# Side-chain swaps in a minibinder against ribosomal protein bS6

The target was small ribosomal subunit protein bS6.

Target sequence: MRPYEVMYILRPDLEEEAIKELVSRFQDVVTSRGGEITQLNEMGRRRLAYKIDHFREGYYVVMNFNSDPEASTELDRVLKISDAVIRHMIIRDDE

Starting binder sequence: SKETLKKLAKKFLKEAGKNALKAKKLAKKMQKLAKEMPEEEWEEAKKEVEELVEKRGEEFKEKGKGDAREVLAILFNMMIDAVDQ

A model of the two together, with the target as the first chain:
Amino acid sequence: MRPYEVMYILRPDLEEEAIKELVSRFQDVVTSRGGEITQLNEMGRRRLAYKIDHFREGYYVVMNFNSDPEASTELDRVLKISDAVIRHMIIRDDE
Amino acid sequence: SKETLKKLAKKFLKEAGKNALKAKKLAKKMQKLAKEMPEEEWEEAKKEVEELVEKRGEEFKEKGKGDAREVLAILFNMMIDAVDQ
């Protein structure tokens, strides 16, 4: 298993319950494939204003997890197809 | 200093296309330096770095490097947010 970090930004117009459901869903993608969530940081709504990102606000989540590459790949796929996810990135958090 | 920050920004932009973990580490260094800068100096440096980031993002888009563009967008936004609060 390897350490991963996913950072994703959700649409700002989501209600609290929808956010909780999405966050839980993304955790389940990892745990259902034998991974373990090591940290979850819901950073909340943040205003961002730089030119290469058209959106000015989003709900930021940082999740650290240990998993096999298959779980990371599936999480990437699920995040890519989710209409609620504005942007995401997964990095292998090797030191 | 502003010059040191711009040097870090150029390295960050290079690594965003090659190694996301290194790009993240460089963004953290930029964050630390930016927080130590006088506000006026930071505002000048931010404008210059934003222009570099925009240009690099367009290059990634034109070359079909969507993953690198995502890395750039997320890491730069998070760094700016952490500094400006």
């Amino acid at each position: 298993m390897r350490p991963y970090e996913v950072m994703y930004i959700l649409r700002p117009d989501l209600e609290e319950e929808a956010i909780k459901e999405l966050v839980s869903r993304f955790q389940d993608v990892v745990t259902s494939r034998g991974g373990e969530i090591t940290q979850l940081n819901e950073m909340g709504r943040r205003r961002l204003a730089y030119k290469i990102d058209h959106f000015r606000e989003g709900y930021y989540v940082v999740m650290n997890f240990n998993s096999d590459p298959e779980a990371s790949t599936e999480l990437d796929r699920v995040l890519k197809i989710s209409d609620a996810v504005i942007r995401h990135m997964i990095i292998r958090d090797d030191e | 200093s502003k010059e040191t920050l711009k040097k870090l920004a150029k390295k960050f932009l290079k690594e965003a296309g090659k190694n996301a973990l290194k790009a993240k580490k460089l963004a953290k260094k930029m964050q630390k330096l930016a927080k130590e800068m006088p506000e006026e100096e930071w505002e000048e440096a931010k404008k210059e770095v934003e222009e570099l980031v925009e240009k690099r993002g367009e290059e990634f888009k034109e070359k079909g490097k969507g993953d690198a563009r995502e890395v750039l967008a997320i890491l730069f936004n998070m760094m700016i947010d952490a500094v400006d609060q």

All structures and binding changes described here were predicted by computation, and none was observed in an experiment.

## Step 1: D81E

Per the model, D81E appeared to compromise binding. In the starting design, D81 on binder helix 4 lay against target R46 and formed a salt bridge with it. Glutamate kept the charge and added a methylene group, so its reach may have suited R46 less well. The variant could not be placed reliably on the target, which left that explanation untested. The starting design remained the parent, the best design so far and the basis for the next swap.

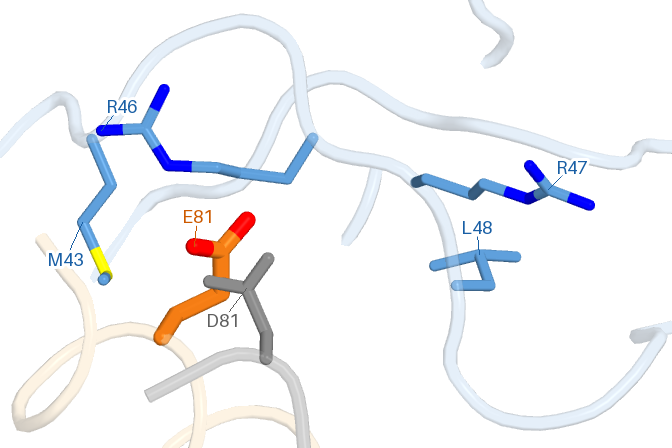
D81E, with the old side chain in gray, the new one in orange, and target M43, R46, R47 and L48 in blue. Each close-up shows one of several predicted models, with close polar atoms joined by dashes; the text counts only contacts that most of the models share.

## Step 2: E50L

Introduced into binder helix 3, E50L was a large improvement for predicted binding. The glutamate had only grazed target A49, whereas the leucine settled against target Y50. An aliphatic side chain can cover a tyrosine ring without the cost of stripping water from a charge, which probably accounted for the gain. This variant became the parent.

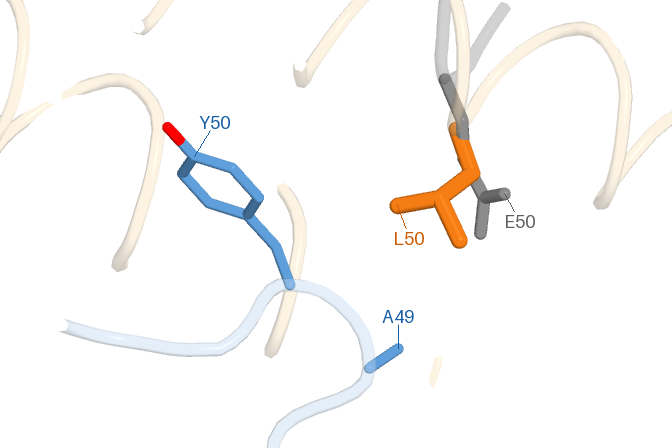
Binder swap E50L beside target A49 and Y50.

## Step 3: E70R

The computed effect of E70R on binding was unfavorable. In the parent, E70 on binder helix 4 rested against target R87 and hydrogen-bonded to the backbone of target H88. Arginine preserved both interactions and added packing against H88, so lost contacts did not explain the result. Its bulk, or its positive charge near R87, may have been the liability. The parent was kept.

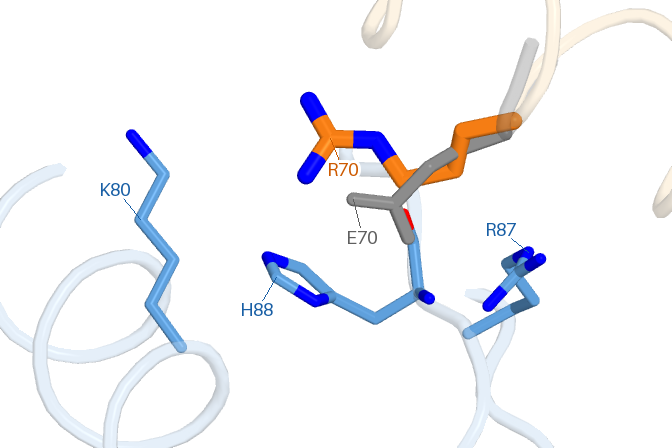
E70R near target K80, R87 and H88.

## Step 4: V53Y

The binder with V53Y was expected to bind the target far less avidly than the parent. V53, on binder helix 3, had made nonpolar contact with target Y50. No dependable arrangement of the complex emerged for the variant, but a plausible reading was that a phenol ring overfilled a space suited to valine. V53 stayed.

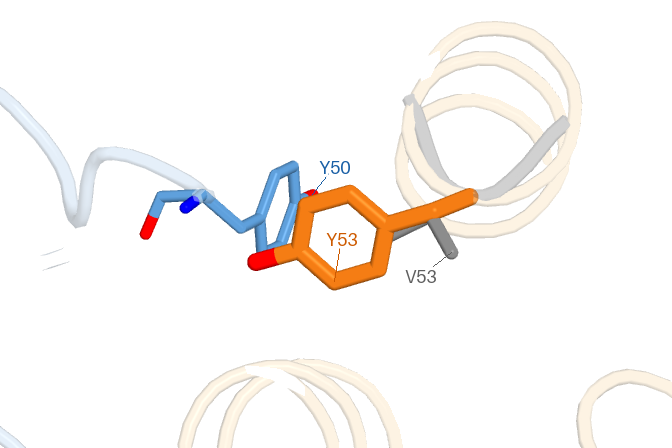
V53Y, with the variant superimposed on the earlier design's pose, beside target Y50.

## Step 5: L50R

In the calculations, L50R appeared to compromise binding severely. The swap removed the helix 3 leucine that had leaned on target Y50, and the variant's position on the target was uncertain. Both glutamate and arginine had now fared much worse than leucine at binder position 50, suggesting a need for nonpolar surface rather than a charge of either sign. Leucine was retained.

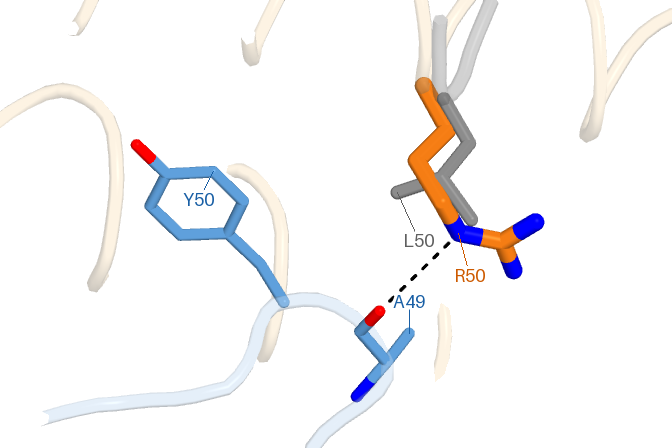
Binder swap L50R with target A49 and Y50.

## Step 6: E70S

Made in the same parent, E70S was a major advance for modelled binding. Serine stayed in contact with target R87 but gave up the glutamate's hydrogen bond to the target H88 backbone. No added contact explained the gain. With arginine also having ranked poorly, the likeliest inference was that a small side chain let helix 4 sit more comfortably on the target's strands. The new parent carried E50L+E70S.

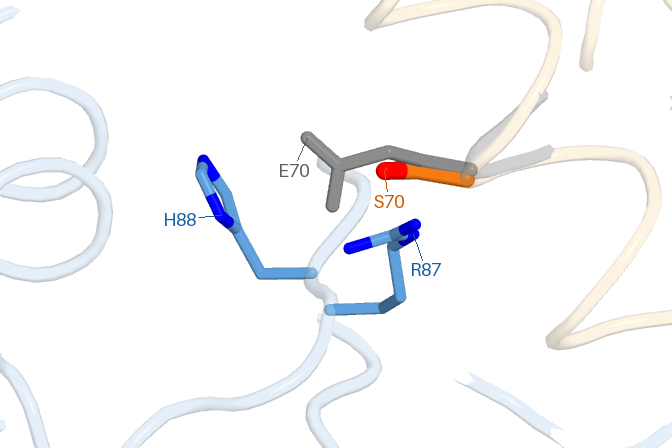
E70S next to target R87 and H88.

## Step 7: N77Y

The predicted effect of N77Y on binding was strongly unfavorable. N77, on binder helix 4, had nestled against L48 and Y50 in a target loop and hydrogen-bonded to the backbone of A49 and Y50. Tyrosine touched A49 and Y50 but made neither bond.

Elsewhere, binder K24 gained contact with target I91, while binder L72, A73 and I74 parted from target Y50, I52 and I9, respectively. The compact amide seemed to secure the loop in a way the ring could not, and the swap was dropped.

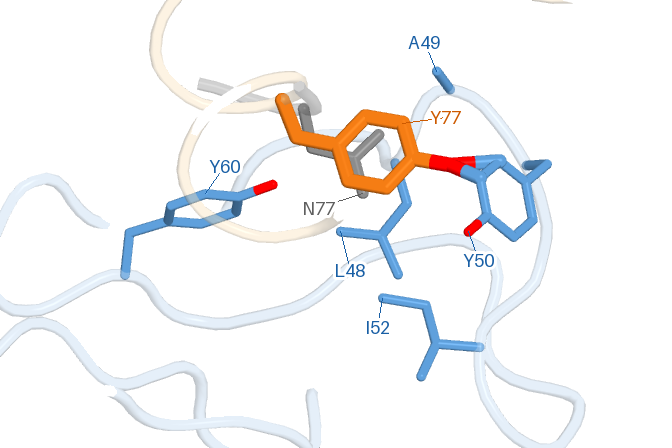
N77Y among target L48, A49, Y50, I52 and Y60.

## Step 8: L26I

With L26I, the binder was predicted to hold the target about as avidly as the parent did. Neither leucine nor isoleucine at this helix 2 position made lasting contact with the target. Binder K24 picked up a contact with target I91, without evident benefit. A conservative swap away from the interface seemed to matter little, and it was not carried forward.

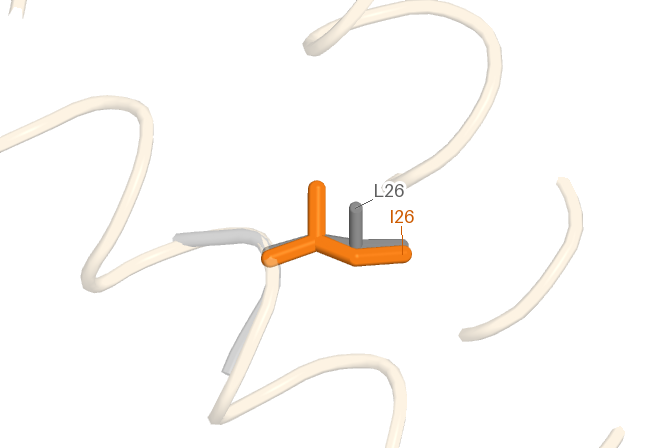
L26I, with no target residue near enough to be drawn.

## Step 9: L72E

According to the model, L72E appeared to weaken binding sharply. L72 on binder helix 4 had been one of the nonpolar side chains around target Y50. The variant gave no trustworthy binding geometry, so its contacts were unknown. A carboxylate beside the ring would presumably have sacrificed hydrophobic contact and been costly to bury. The parent was unchanged.

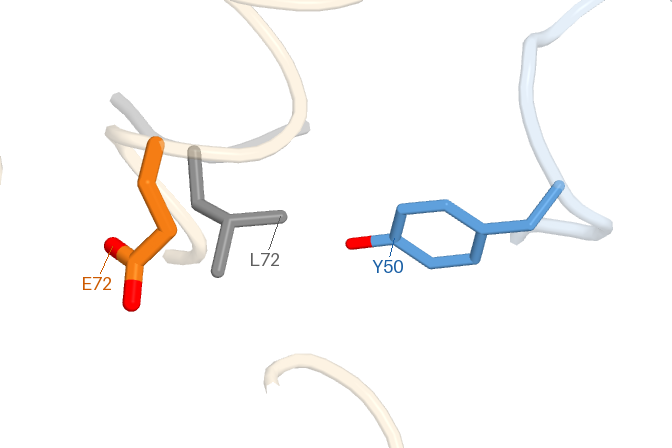
L72E beside target Y50.

## Step 10: I74F

Introduced into binder helix 4, I74F was a serious setback for predicted binding. Isoleucine had fitted among target M7, I9, R87, H88 and M89, spanning neighboring strands. Phenylalanine kept M7, I9 and M89 and reached target Y8, but lost R87 and H88. Binder S70 also came away from R87. Hydrophobicity alone was apparently insufficient, with the site preferring a branched shape to a flat ring. I74 was kept.

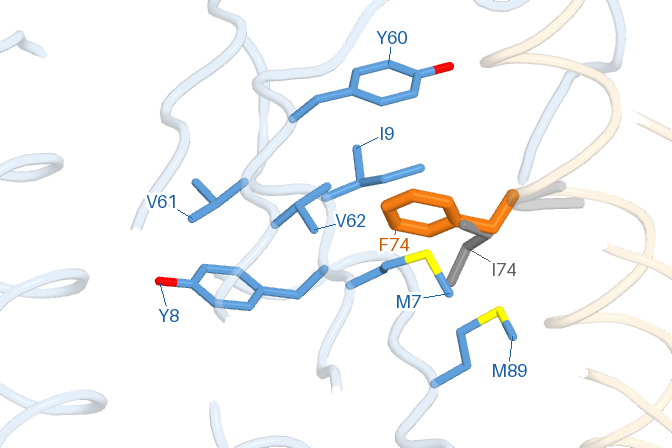
I74F among target M7, Y8, I9, Y60, V61, V62 and M89.

## Step 11: S70Y

For S70Y, the modelled effect on binding was highly unfavorable. Binder S70 had tucked against target R87, whereas the tyrosine variant had no well-defined placement. The outcome fitted the idea that position 70 had little room, since glutamate, arginine and tyrosine all trailed serine despite their different chemistry. Serine remained.

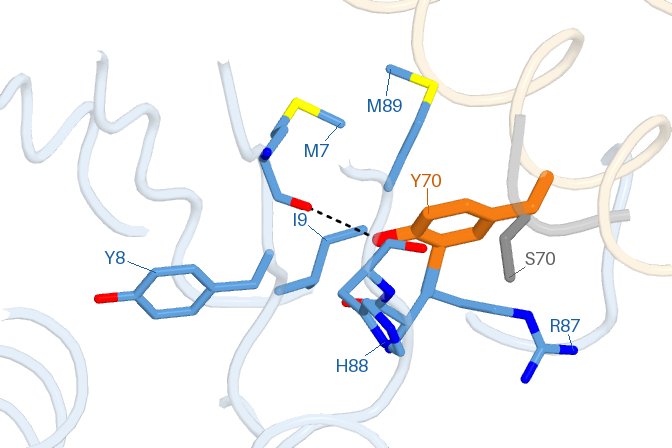
S70Y with target M7, Y8, I9, R87, H88 and M89.

## Step 12: V71L

The binder bearing V71L was expected to bind much less avidly than the parent. Both side chains, on helix 4, met target M89. In the variant, binder L21 and K24 gained contact with target I91, and K24 formed a salt bridge with target D93, but binder L72 lost target Y50. The longer leucine may have tilted the binder away from that tyrosine, although the contacts did not clearly explain so large a decline. The swap was set aside.

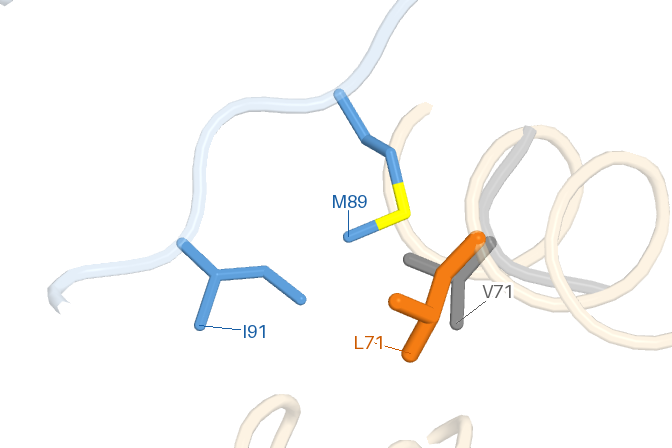
V71L near target M89 and I91.

## Step 13: R69F

Per the prediction, R69F appeared to boost binding. R69 on binder helix 4 had held a positive charge close to target R87. Phenylalanine removed that pairing of like charges and lay against both Y50 and R87 of the target. R87 also gained hydrogen bonds with binder S70 and the backbone of binder G66, while binder K24 reached target I91.

Relief of repulsion and the new packing probably both helped, as an aromatic ring is a good partner for tyrosine and arginine alike. The parent now carried E50L+R69F+E70S.

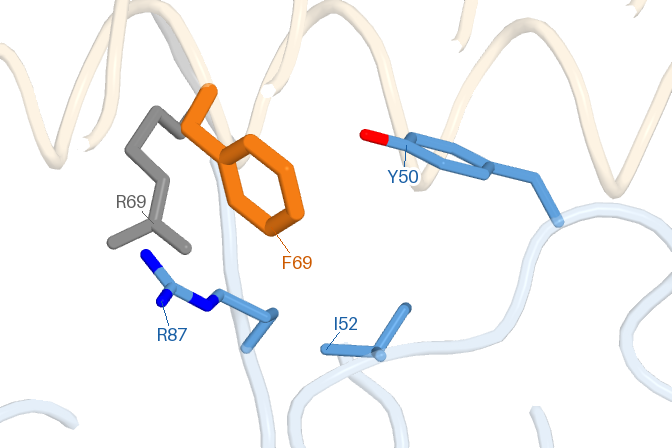
R69F with target Y50, I52 and R87.

## Step 14: G66Q

Placed in this new parent, G66Q was a neutral change for computed binding. G66, on binder helix 4, had hydrogen-bonded to target R87 through its backbone. Glutamine kept that bond and added another from its side chain, and binder L21 gained contact with target E95. The extra bond may only have repaid the cost of ordering and desolvating a flexible side chain. The parent kept glycine.

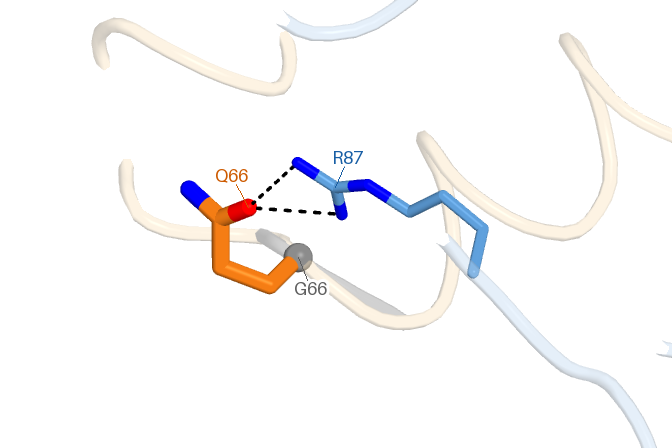
G66Q beside target R87.

## Step 15: S70T

The effect of S70T on binding was predicted to be unfavorable. Like serine, threonine touched target R87 and hydrogen-bonded to it. The differences lay nearby: the binder G66 backbone lost its bond to R87, and binder A73 and I74 lost target Y50 and I9, respectively. Even an added methyl group seemed enough to disturb the seating of helix 4, so serine was retained.

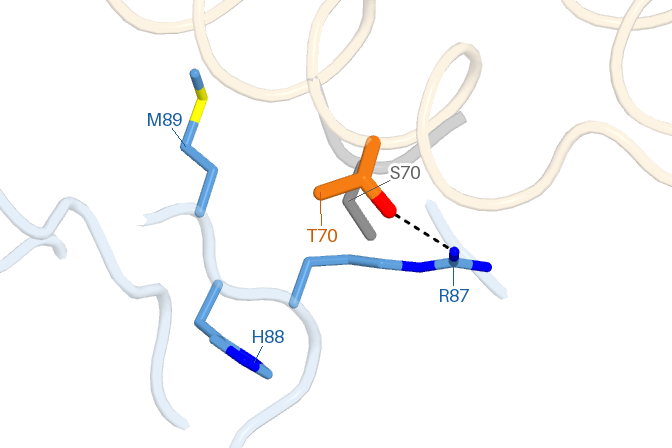
S70T next to target R87, H88 and M89.

## Step 16: G57E

The binder with G57E was modelled as binding far less avidly than the parent. G57 on binder helix 3 had merely brushed target Y50, whereas glutamate pressed against it and formed a hydrogen bond. Binder F76 gained target A49, but binder E54 and F69 both lost Y50, and the bond from the binder G66 backbone to target R87 disappeared. The new side chain probably intruded on space that the tyrosine needed to meet its other partners. The swap was not adopted.

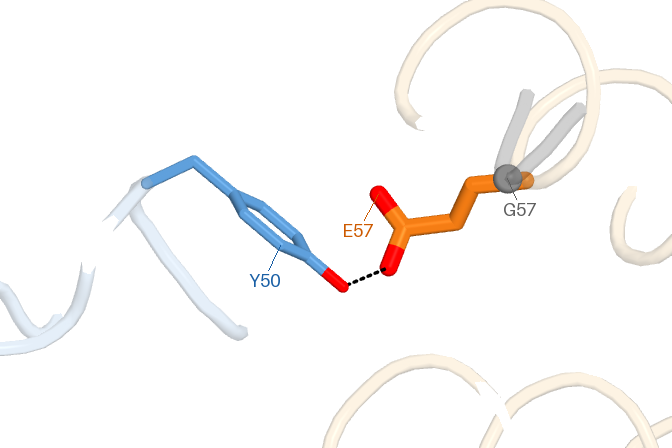
G57E beside target Y50.

## The resulting design: E50L+R69F+E70S

The best design of the series carried E50L+R69F+E70S. It ranked far above the start in predicted binding, and its interface was modelled with confidence.

Final binder sequence: SKETLKKLAKKFLKEAGKNALKAKKLAKKMQKLAKEMPEEEWEEAKKEVLELVEKRGEEFKEKGKGDAFSVLAILFNMMIDAVDQ

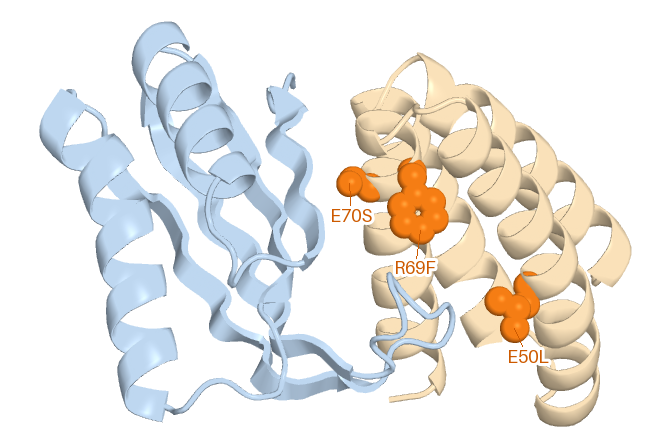
The whole final complex, with the target in pale blue, the binder in pale orange, and the side chains changed by E50L+R69F+E70S as orange spheres.

## What the predictions favored against bS6

Around target Y50, the predictions favored a largely nonpolar cradle built from binder helices 3 and 4. It included L50, V53, F69 and L72, supported by E54, A73 and F76. Glycine at binder position 57 apparently left room for the ring, and the amide of binder N77 held the backbone of the target loop. Charges at binder positions 50 and 72 were strongly disfavored, as were the larger residues tried at 53, 57 and 77.

On the target's strands, around M7 and M89, the predictions preferred the β-branched binder residues V71 and I74 to bulkier hydrophobic replacements. Binder L75 and M78 extended this patch but were never varied. Beside target R87, the favored combination was an aromatic ring in place of a positive charge at binder position 69 and a very small polar residue, serine, at 70.

Salt bridges joined binder K24 to target E5 and D93, and binder D81 to target R46, where aspartate ranked above glutamate. Across the interface, the predictions favored side chains that fitted the available space, and gave no reward for extra contacts made at the expense of the packing around target Y50 and R87.